User: What is the starting design, and how does it sit on its target?

Reply: It is an antibody Fv against small ribosomal subunit protein bS6 from Chloroflexota. All structures and effects here are computed predictions about the interface, not measurements.

Target: MRNYELTVILTPTIAEEDIPQAMQKLQELVTKNGGTITDTQHWGRRRLSYPIEHHTEGNYVTMKLGLEPEKARDLETSLNIAEEYLRYLLLKVSD

Starting design: VH: QVQLVQSGAEVKKPGSSVKVSCKASGYTYKGIIFNWVRQAPGQGLEWMGRVHLAYGSTDYAEKFKKRVTITADKSTSTAYMELSSLRSEDTAVYYCARLPDLLFYSDYWGQGTLVTVSS VL: EIVLTQSPDFQSVTPKEKVTITCSANSAVHDVYWYQQKPDQSPKLWVHGDGSLASGVPSRFSGSGSGTDFTLTINSLEAEDAATYYCHHGEGDVITFGGGTKVEIK

Modelled complex:
Amino acid sequence: MRNYELTVILTPTIAEEDIPQAMQKLQELVTKNGGTITDTQHWGRRRLSYPIEHHTEGNYVTMKLGLEPEKARDLETSLNIAEEYLRYLLLKVSD
Amino acid sequence: QVQLVQSGAEVKKPGSSVKVSCKASGYTYKGIIFNWVRQAPGQGLEWMGRVHLAYGSTDYAEKFKKRVTITADKSTSTAYMELSSLRSEDTAVYYCARLPDLLFYSDYWGQGTLVTVSS
Amino acid sequence: EIVLTQSPDFQSVTPKEKVTITCSANSAVHDVYWYQQKPDQSPKLWVHGDGSLASGVPSRFSGSGSGTDFTLTINSLEAEDAATYYCHHGEGDVITFGGGTKVEIK
């Protein structure tokens, strides 16, 4: 079990009132893939460093989670196929 | 382990140009931005500009916009910063730093390259 | 354009005493990140925008603040904490550093 930080950019087509449900779905996806969530935060809309799929902003959600390294690929695969997530970054937090 | 290795120190004359390289290794995430930051002796950190490794897009600080060119070579994971029309005030240590494009801080820094401009 | 103003520029502090460094932005920002730099070394990330500490940073450090006013605190200064500290903001295409605060022992 290693510590990871997951950053997810929610697609800006998700309405503000739907953000709580989108975050819940993300949490369920993480736990289904063997993640143990210790913290989840919605950082709000932030400017992207460059446009992604013609969007210049996105809603940032960050998670701190425990995950077996062998499961990281599975989690990333699940994130890649979901259309709710514009981009993600999964970083192993060093000791 | 992620590493950023910069080219060696240089001594330059006023009016010339310098090109500093920064090679990144030990990473798999492709969305990497190289930030260039300089530090004159006894002074603070000064952001000069950045380049996205994969896309080649750049942003420059207004102060340097007319004299700096930042490029990247995706095939070698190397960024370059060229500063022209050098003056003695350009004497500084030049750093490259890796910014994963979804983050808001640089997680790894190169060792720095001393550029000395003297007549 | 975002300008970050750090205060003080320099402080010399008795060991075990509290150090407070402030960073003020000319307009509201989501957060600032803190870097530590020792002589002849590259900067290191020290405190994240959410106040959490970078890996290996001692618990005597803390970061706080929001809007335009941010603070880095060292509760009880140790000799290895002598360094220069920079606040940083880098969202979108707005990239800036504060002027730095040099902290010395005694």
């Amino acid at each position: 079990m290693r510590n990871y930080e997951l950053t997810v950019i929610l697609t800006p087509t998700i309405a503000e009132e739907d953000i709580p449900q989108a975050m819940q779905k993300l949490q369920e996806l993480v736990t289904k893939n063997g993640g143990t969530i210790t913290d989840t935060q919605h950082w709000g809309r932030r400017r992207l460093s460059y446009p992604i799929e013609h969007h210049t902003e996105g809603n940032y959600v960050t998670m701190k989670l425990g995950l077996e390294p062998e499961k990281a690929r599975d989690l990333e695969t699940s994130l890649n196929i979901a259309e709710e997530y514009l981009r993600y970054l999964l970083l192993k937090v060093s000791d | 382990q992620v590493q950023l290795v910069q080219s060696g120190a240089e001594v330059k004359k006023p009016g010339s140009s310098v090109k500093v390289s920064c090679k990144a290794s030990g990473y798999t995430y492709k969305g990497i931005i190289f930030n260039w930051v300089r530090q004159a002796p006894g002074q603070g950190l000064e952001w000069m500009g950045r380049v996205h490794l994969a896309y080649g897009s750049t942003d420059y600080a207004e102060k340097f916009k007319k004299r700096v060119t930042i490029t990247a070579d995706k095939s070698t994971s190397t960024a370059y910063m060229e500063l022209s029309s050098l003056r003695s005030e350009d004497t500084a240590v030049y750093y490259c730093a890796r910014l994963p494009d979804l983050l808001f801080y640089s997680d790894y820094w190169g060792q720095g390259t001393l550029v000395t401009v003297s007549s | 354009e975002i300008v970050l103003t750090q205060s003080p520029d320099f402080q010399s502090v008795t060991p075990k005493e509290k150090v407070t460094i402030t960073c003020s932005a000319n307009s509201a920002v989501h957060d600032v990140y803190w870097y530590q730099q020792k002589p002849d070394q590259s900067p290191k990330l020290w405190v994240h925008g959410d106040g959490s500490l970078a890996s290996g940073v001692p618990s005597r450090f803390s970061g706080s603040g929001s809007g335009t006013d941010f603070t880095l605190t060292i509760n009880s200064l140790e000799a290895e904490d002598a360094a220069t500290y920079y606040c940083h903001h880098g969202e979108g295409d707005v990239i800036t550093f504060g002027g730095g605060t040099k902290v010395e022992i005694k």

Numbering is sequential along each chain. Binder residues carry HC (heavy chain) or LC (light chain); unlabelled residues are the target's. HC CDR3 lies across the target's strands, around Ile9, Tyr60 and Leu89. HC CDR2 meets Tyr50 in a loop, and LC Asp31 forms a salt bridge with Arg46. This design is the first template.

User: HC Leu103 packs against Leu89, and LC His30 against Arg46. Would you expect HC L103E with LC H30S to help engagement?

Reply: No, it should hinder engagement. The variant has no reliable predicted pose. A charge beside greasy Leu89 may be costly, though the two substitutions cannot be separated.

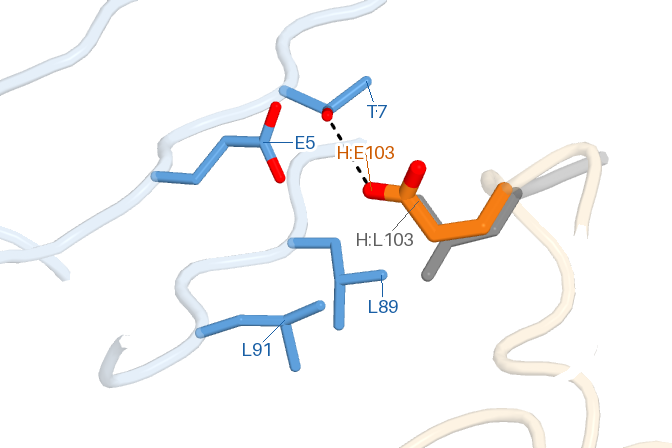
HC L103E near Thr7 and Leu89, with the old side chain gray, the new one orange and target residues blue. These views use one predicted model apiece and draw its polar contacts as dashes; the text counts only contacts that most of the models share.

User: I'm thinking about LC H30F alone, changing the ring against Arg46. Worth it?

Reply: Not for binding; little change is expected. Phenylalanine keeps that contact. HC Ser57 and HC Leu103 gain hydrogen bonds while LC Glu91 loses its contacts, perhaps an even trade. The template stays.

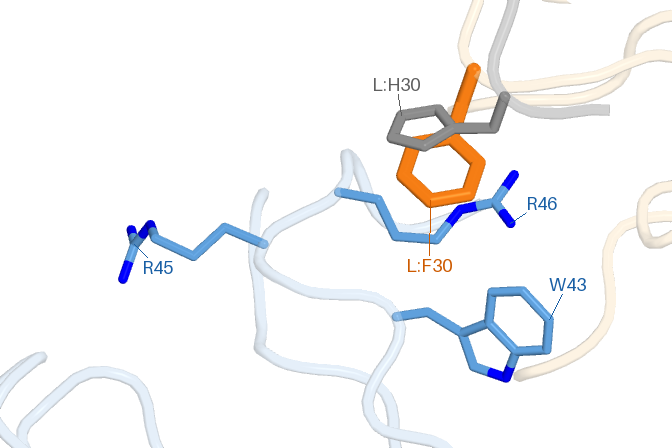
LC H30F with Trp43, Arg45 and Arg46.

User: HC Ser57 has no steady target contact. If we make HC S57A, do we lose affinity?

Reply: Yes, predicted affinity falls, and the pose becomes uncertain. The contacts do not explain why.

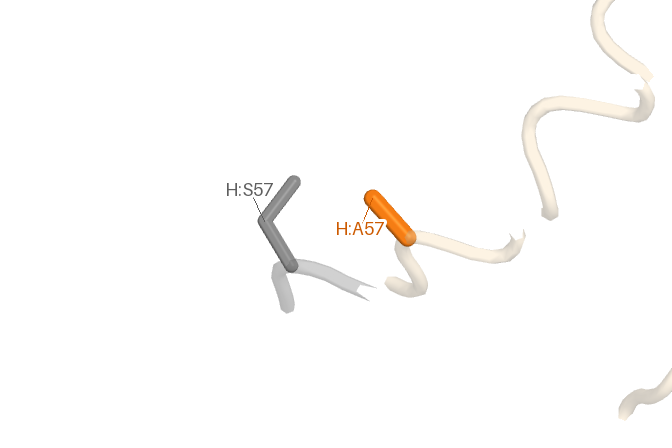
HC S57A, with no target residue close enough to draw.

User: HC Tyr55 rests on Tyr50, and LC Gly92 grazes Arg47 through Ser49. Up, down, or flat after HC Y55F with LC G92N?

Reply: Sharply down in the prediction, with no dependable pose. The lost hydroxyl could matter, as could crowding where glycine was.

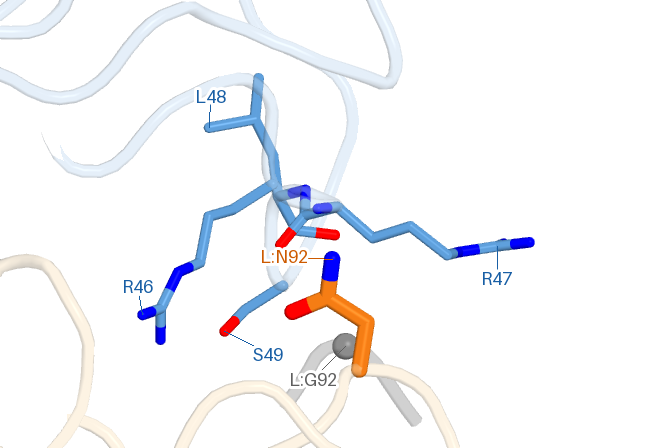
LC G92N laid onto the template's pose, near Arg47, Leu48 and Ser49.

User: Would HC Y55T with HC L103N help, replacing the side chains on Tyr50 and Leu89?

Reply: No, it should hinder engagement greatly. No clear binding arrangement emerges. Both swaps shrink a packing side chain and make it more polar, probably sacrificing buried surface.

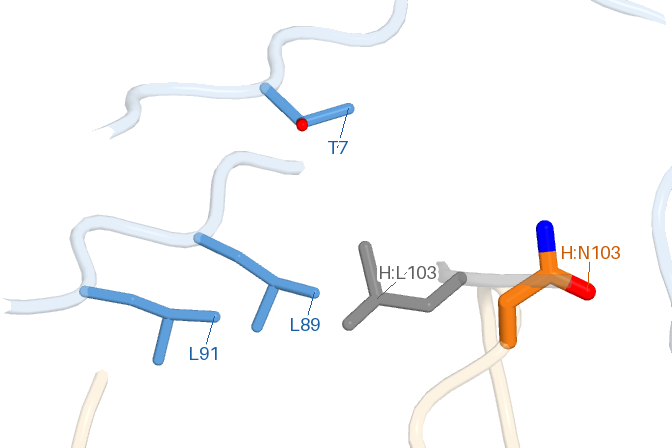
HC L103N near Thr7, Leu89 and Leu91.

User: LC Glu91 lies against Arg46 and hydrogen-bonds to the Arg47 backbone. Is LC E91V worth it?

Reply: Probably not; binding is predicted to fall, and the placement is unreliable. A short, uncharged valine presumably suits these arginines less well.

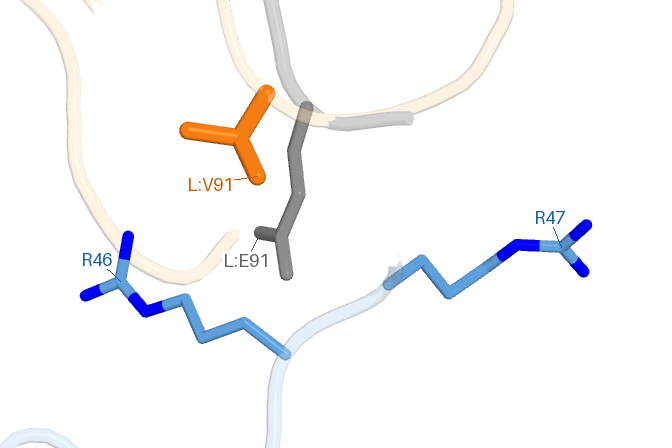
LC E91V laid onto the template's pose, beside Arg46 and Arg47.

User: HC Asp101 hydrogen-bonds to Ser49 and Tyr50, while HC Leu102 nestles among Ile9, Arg87, Tyr88 and Leu89. Do we lose affinity with HC D101N plus HC L102Q?

Reply: Yes, predicted affinity falls steeply, with no convincing pose. Removing a charge and putting an amide into a largely hydrophobic patch are both plausible causes.

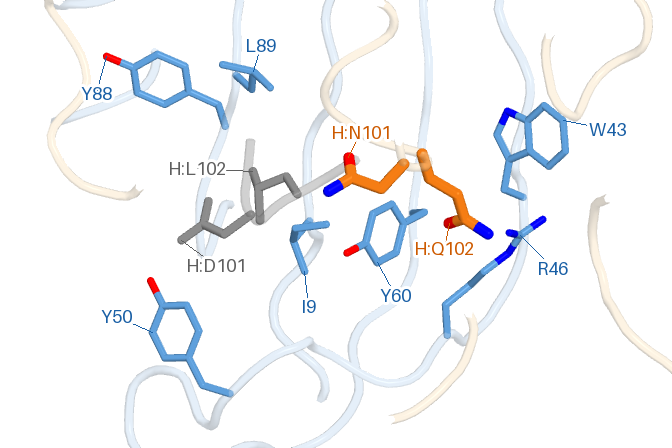
HC D101N and HC L102Q laid onto the template's pose, near Ile9, Tyr50, Tyr60 and Leu89.

User: Neither HC Gly31 nor HC Ser57 touches the target steadily. Up, down, or flat after HC G31Y with HC S57A?

Reply: Up, by a large predicted margin, so this becomes the template. HC Tyr31 packs on Arg87 and HC Ala57 on Tyr50. HC Tyr29 gains a hydrogen bond to the Tyr88 backbone, HC Pro100 reaches Leu89, and HC Leu102 reaches Thr7. Since HC S57A alone fares worse, the tyrosine is the likelier source, though it is not tested separately.

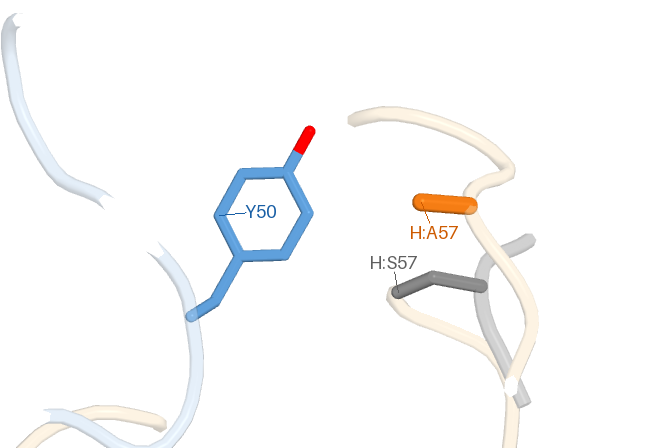
HC S57A beside Tyr50.

User: Would HC Y55G help, removing the ring that rests on Tyr50?

Reply: No, it should hinder engagement. Glycine makes no lasting contact, and the HC Tyr29 bond to Tyr88 disappears. HC Ile33 now meets Tyr50, but apparently cannot replace the aromatic packing.

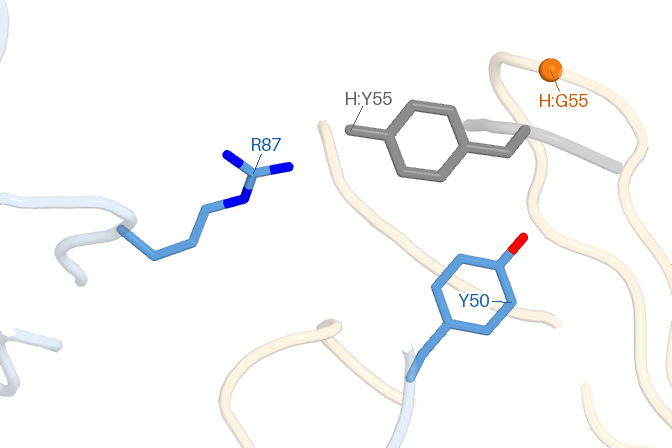
HC Y55G with Tyr50 and Arg87.

User: What about LC G92A, where glycine only brushes Arg47 through Ser49? Worth it?

Reply: Not for binding; it is predicted to stay about level. Alanine touches Ser49 and Pro51 and makes a backbone hydrogen bond with Leu48, while LC His30 loses its bond to the Arg45 backbone. A methyl seems tolerated, but the template stays.

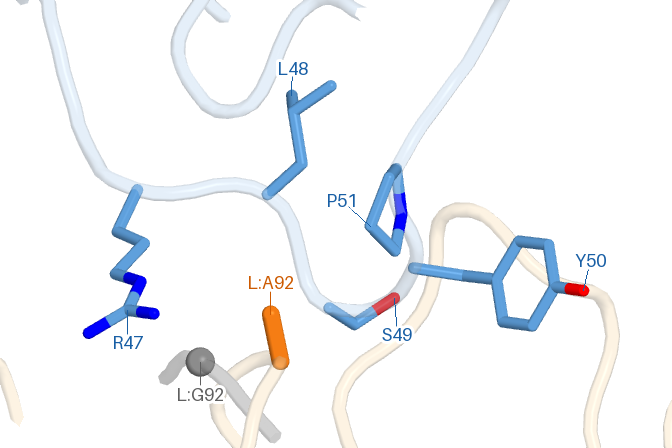
LC G92A beside Leu48, Ser49 and Pro51.

User: In this template, LC His30 packs on Arg46 and bonds to the Arg45 backbone. If we make LC H30F now, do we lose affinity?

Reply: No, we are predicted to gain it, and this becomes the template. Phenylalanine gives up the hydrogen bond but stays on Arg46. HC Ile33 and HC Asp101 pack on Tyr50 as HC Ala57 leaves it, and the HC Leu103 backbone bonds to Ser49. The same substitution is neutral in the starting design, so its benefit seems to depend on how the rest sits.

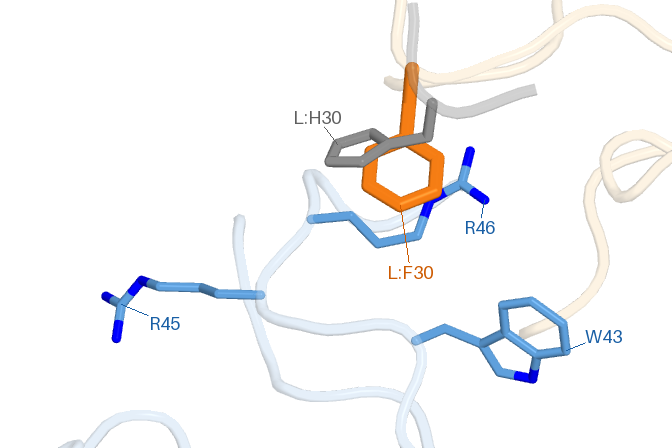
LC H30F with Trp43, Arg45 and Arg46.

User: HC Tyr31 packs on Arg87, and LC Gly92 now shares a backbone hydrogen bond with Leu48. Up, down, or flat after HC Y31D with LC G92N?

Reply: Far down, by prediction. The aspartate forms a salt bridge with Arg87 and the asparagine keeps the backbone bond, but HC Tyr29 loses its bond to Tyr88 and HC Pro100 leaves Leu89. Charge pairing may be a poor substitute for a broad ring, although the asparagine could also be responsible.

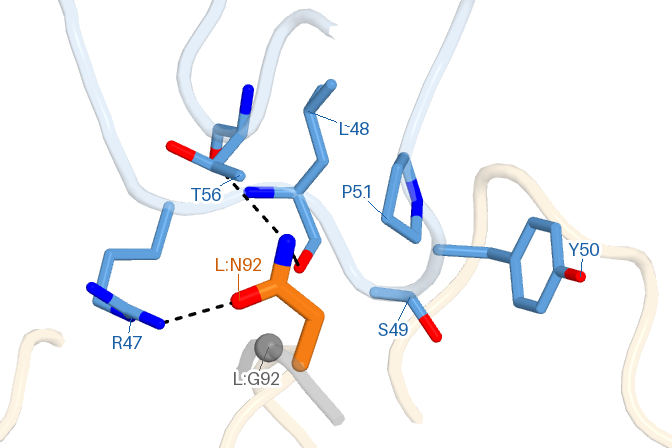
LC G92N beside Arg47, Leu48 and Ser49.

User: HC Leu102 contacts Thr7, Ile9, Tyr60 and Arg87 through Leu89; LC Gly90 skims Ser49. Would HC L102W with LC G90L help?

Reply: No, it should hinder engagement badly. Tryptophan keeps most contacts and the new leucine packs on Ser49, yet HC Pro100 and HC Leu103 lose Leu89, and HC Phe104 loses Leu48. Extra bulk at either site may displace HC CDR3.

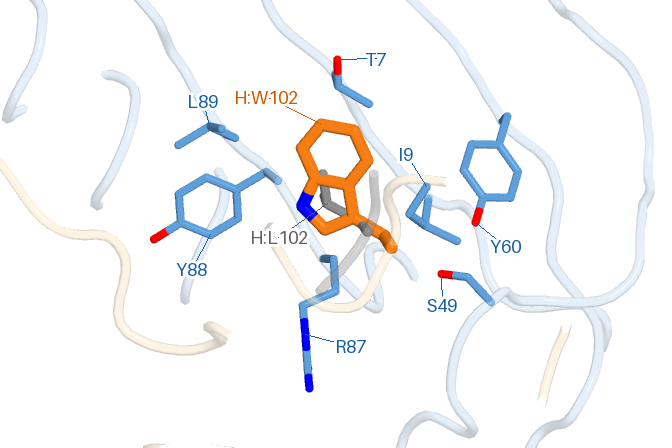
HC L102W among Thr7, Ile9, Tyr60, Arg87 and Leu89.

User: I'm thinking about HC Y31H alone, changing the ring on Arg87. Worth it?

Reply: Probably not; binding is predicted to fall. Histidine still packs on Arg87 and adds a hydrogen bond to it, which suggests that tyrosine's larger aromatic face is worth more than that bond.

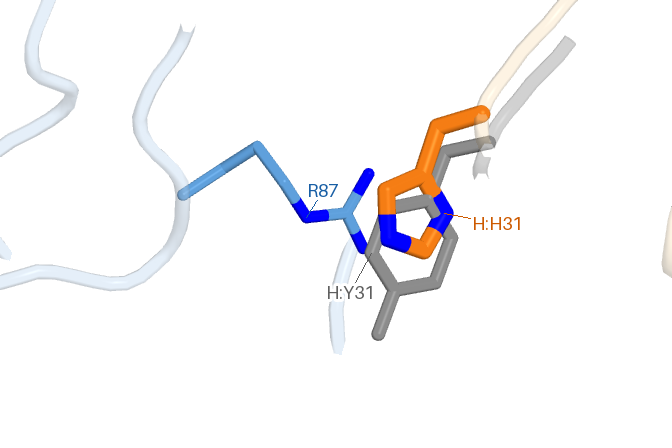
HC Y31H beside Arg87.

User: HC Leu103 packs on Leu89 and bonds to Ser49 through its backbone; LC Asp93 is barely within reach of Arg47. Do we lose affinity with HC L103K plus LC D93E?

Reply: Yes, a large loss is predicted. Lysine forms a salt bridge with Glu5 and a hydrogen bond with Thr7, while the glutamate only brushes Ser49 and Pro51. The leucine's contacts vanish, along with HC Tyr31 on Arg87 and HC Pro100 on Leu89. Lost packing probably outweighs the polar gains, though neither substitution is isolated.

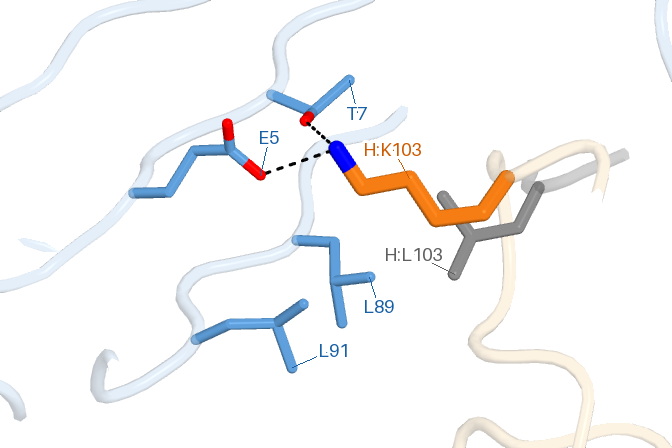
HC L103K with Glu5, Thr7 and Leu89.

User: HC Leu99 makes only glancing contact with Ser49. Up, down, or flat after HC L99I?

Reply: Steeply down in the prediction. Isoleucine has no stable target contact, and the hydrogen bonds from HC Tyr29 to Tyr88 and HC Leu103 to Ser49 disappear. Branching closer to the backbone may reshape HC CDR3.

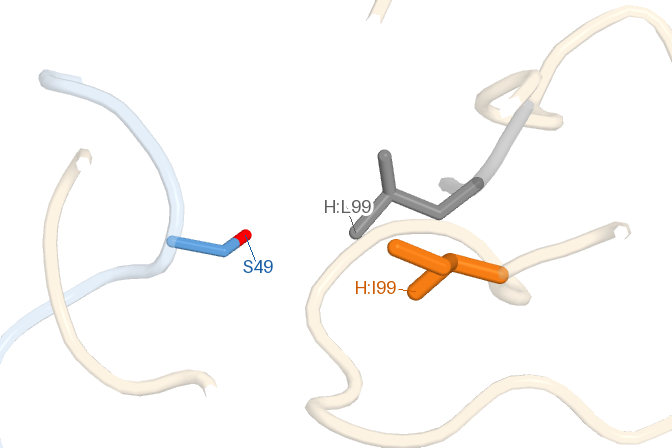
HC L99I near Ser49.

User: HC His52 lies against Tyr50. Would HC H52Y help?

Reply: No, it should hinder engagement. Tyrosine keeps that contact and HC Ala57 regains it, but HC Asp101 leaves Tyr50 and HC Tyr29 loses its bond to Tyr88. The larger ring may shift its neighbours.

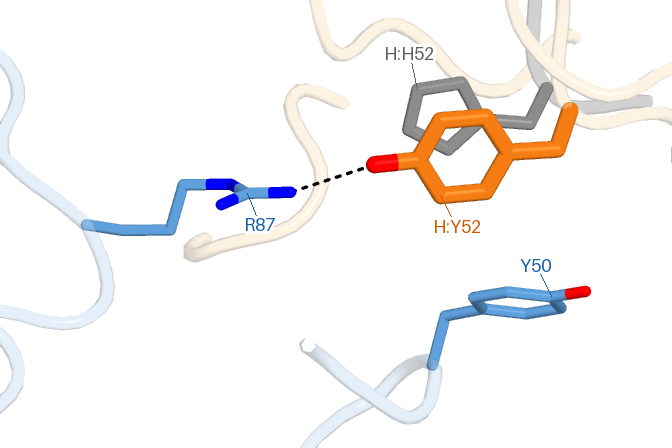
HC H52Y with Tyr50 and Arg87.

User: Which design comes out best overall?

Reply: The template carrying HC G31Y, HC S57A and LC H30F. It has a confidently modelled interface and is predicted to bind far better than the start.

Final design: VH: QVQLVQSGAEVKKPGSSVKVSCKASGYTYKYIIFNWVRQAPGQGLEWMGRVHLAYGATDYAEKFKKRVTITADKSTSTAYMELSSLRSEDTAVYYCARLPDLLFYSDYWGQGTLVTVSS VL: EIVLTQSPDFQSVTPKEKVTITCSANSAVFDVYWYQQKPDQSPKLWVHGDGSLASGVPSRFSGSGSGTDFTLTINSLEAEDAATYYCHHGEGDVITFGGGTKVEIK

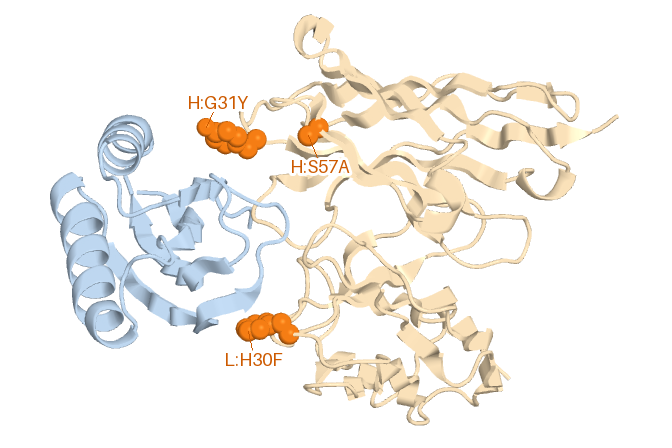
The final complex, with the target pale blue, the binder pale orange and changed side chains as orange spheres.

User: What does this target want from a binder?

Reply: The predictions favor moderate hydrophobic side chains over its strands: HC Leu102 near Ile9, HC Leu103 on Leu89, and HC Leu99 apparently supporting their loop. Around Tyr50 they favor keeping HC His52, HC Tyr55 and HC Asp101.

The arginines suit aromatic faces with acids alongside. Arg87 takes HC Tyr31 and a salt bridge from HC Asp101; Arg46 takes LC Phe30, HC Phe104 and salt bridges from LC Asp31 and LC Glu91. LC position 92 seems best kept small, as glycine or alanine.

The predictions discourage polar replacements or added bulk at the HC CDR3 leucines, though that evidence comes from paired substitutions. They also discourage trading good packing for a new hydrogen bond or salt bridge.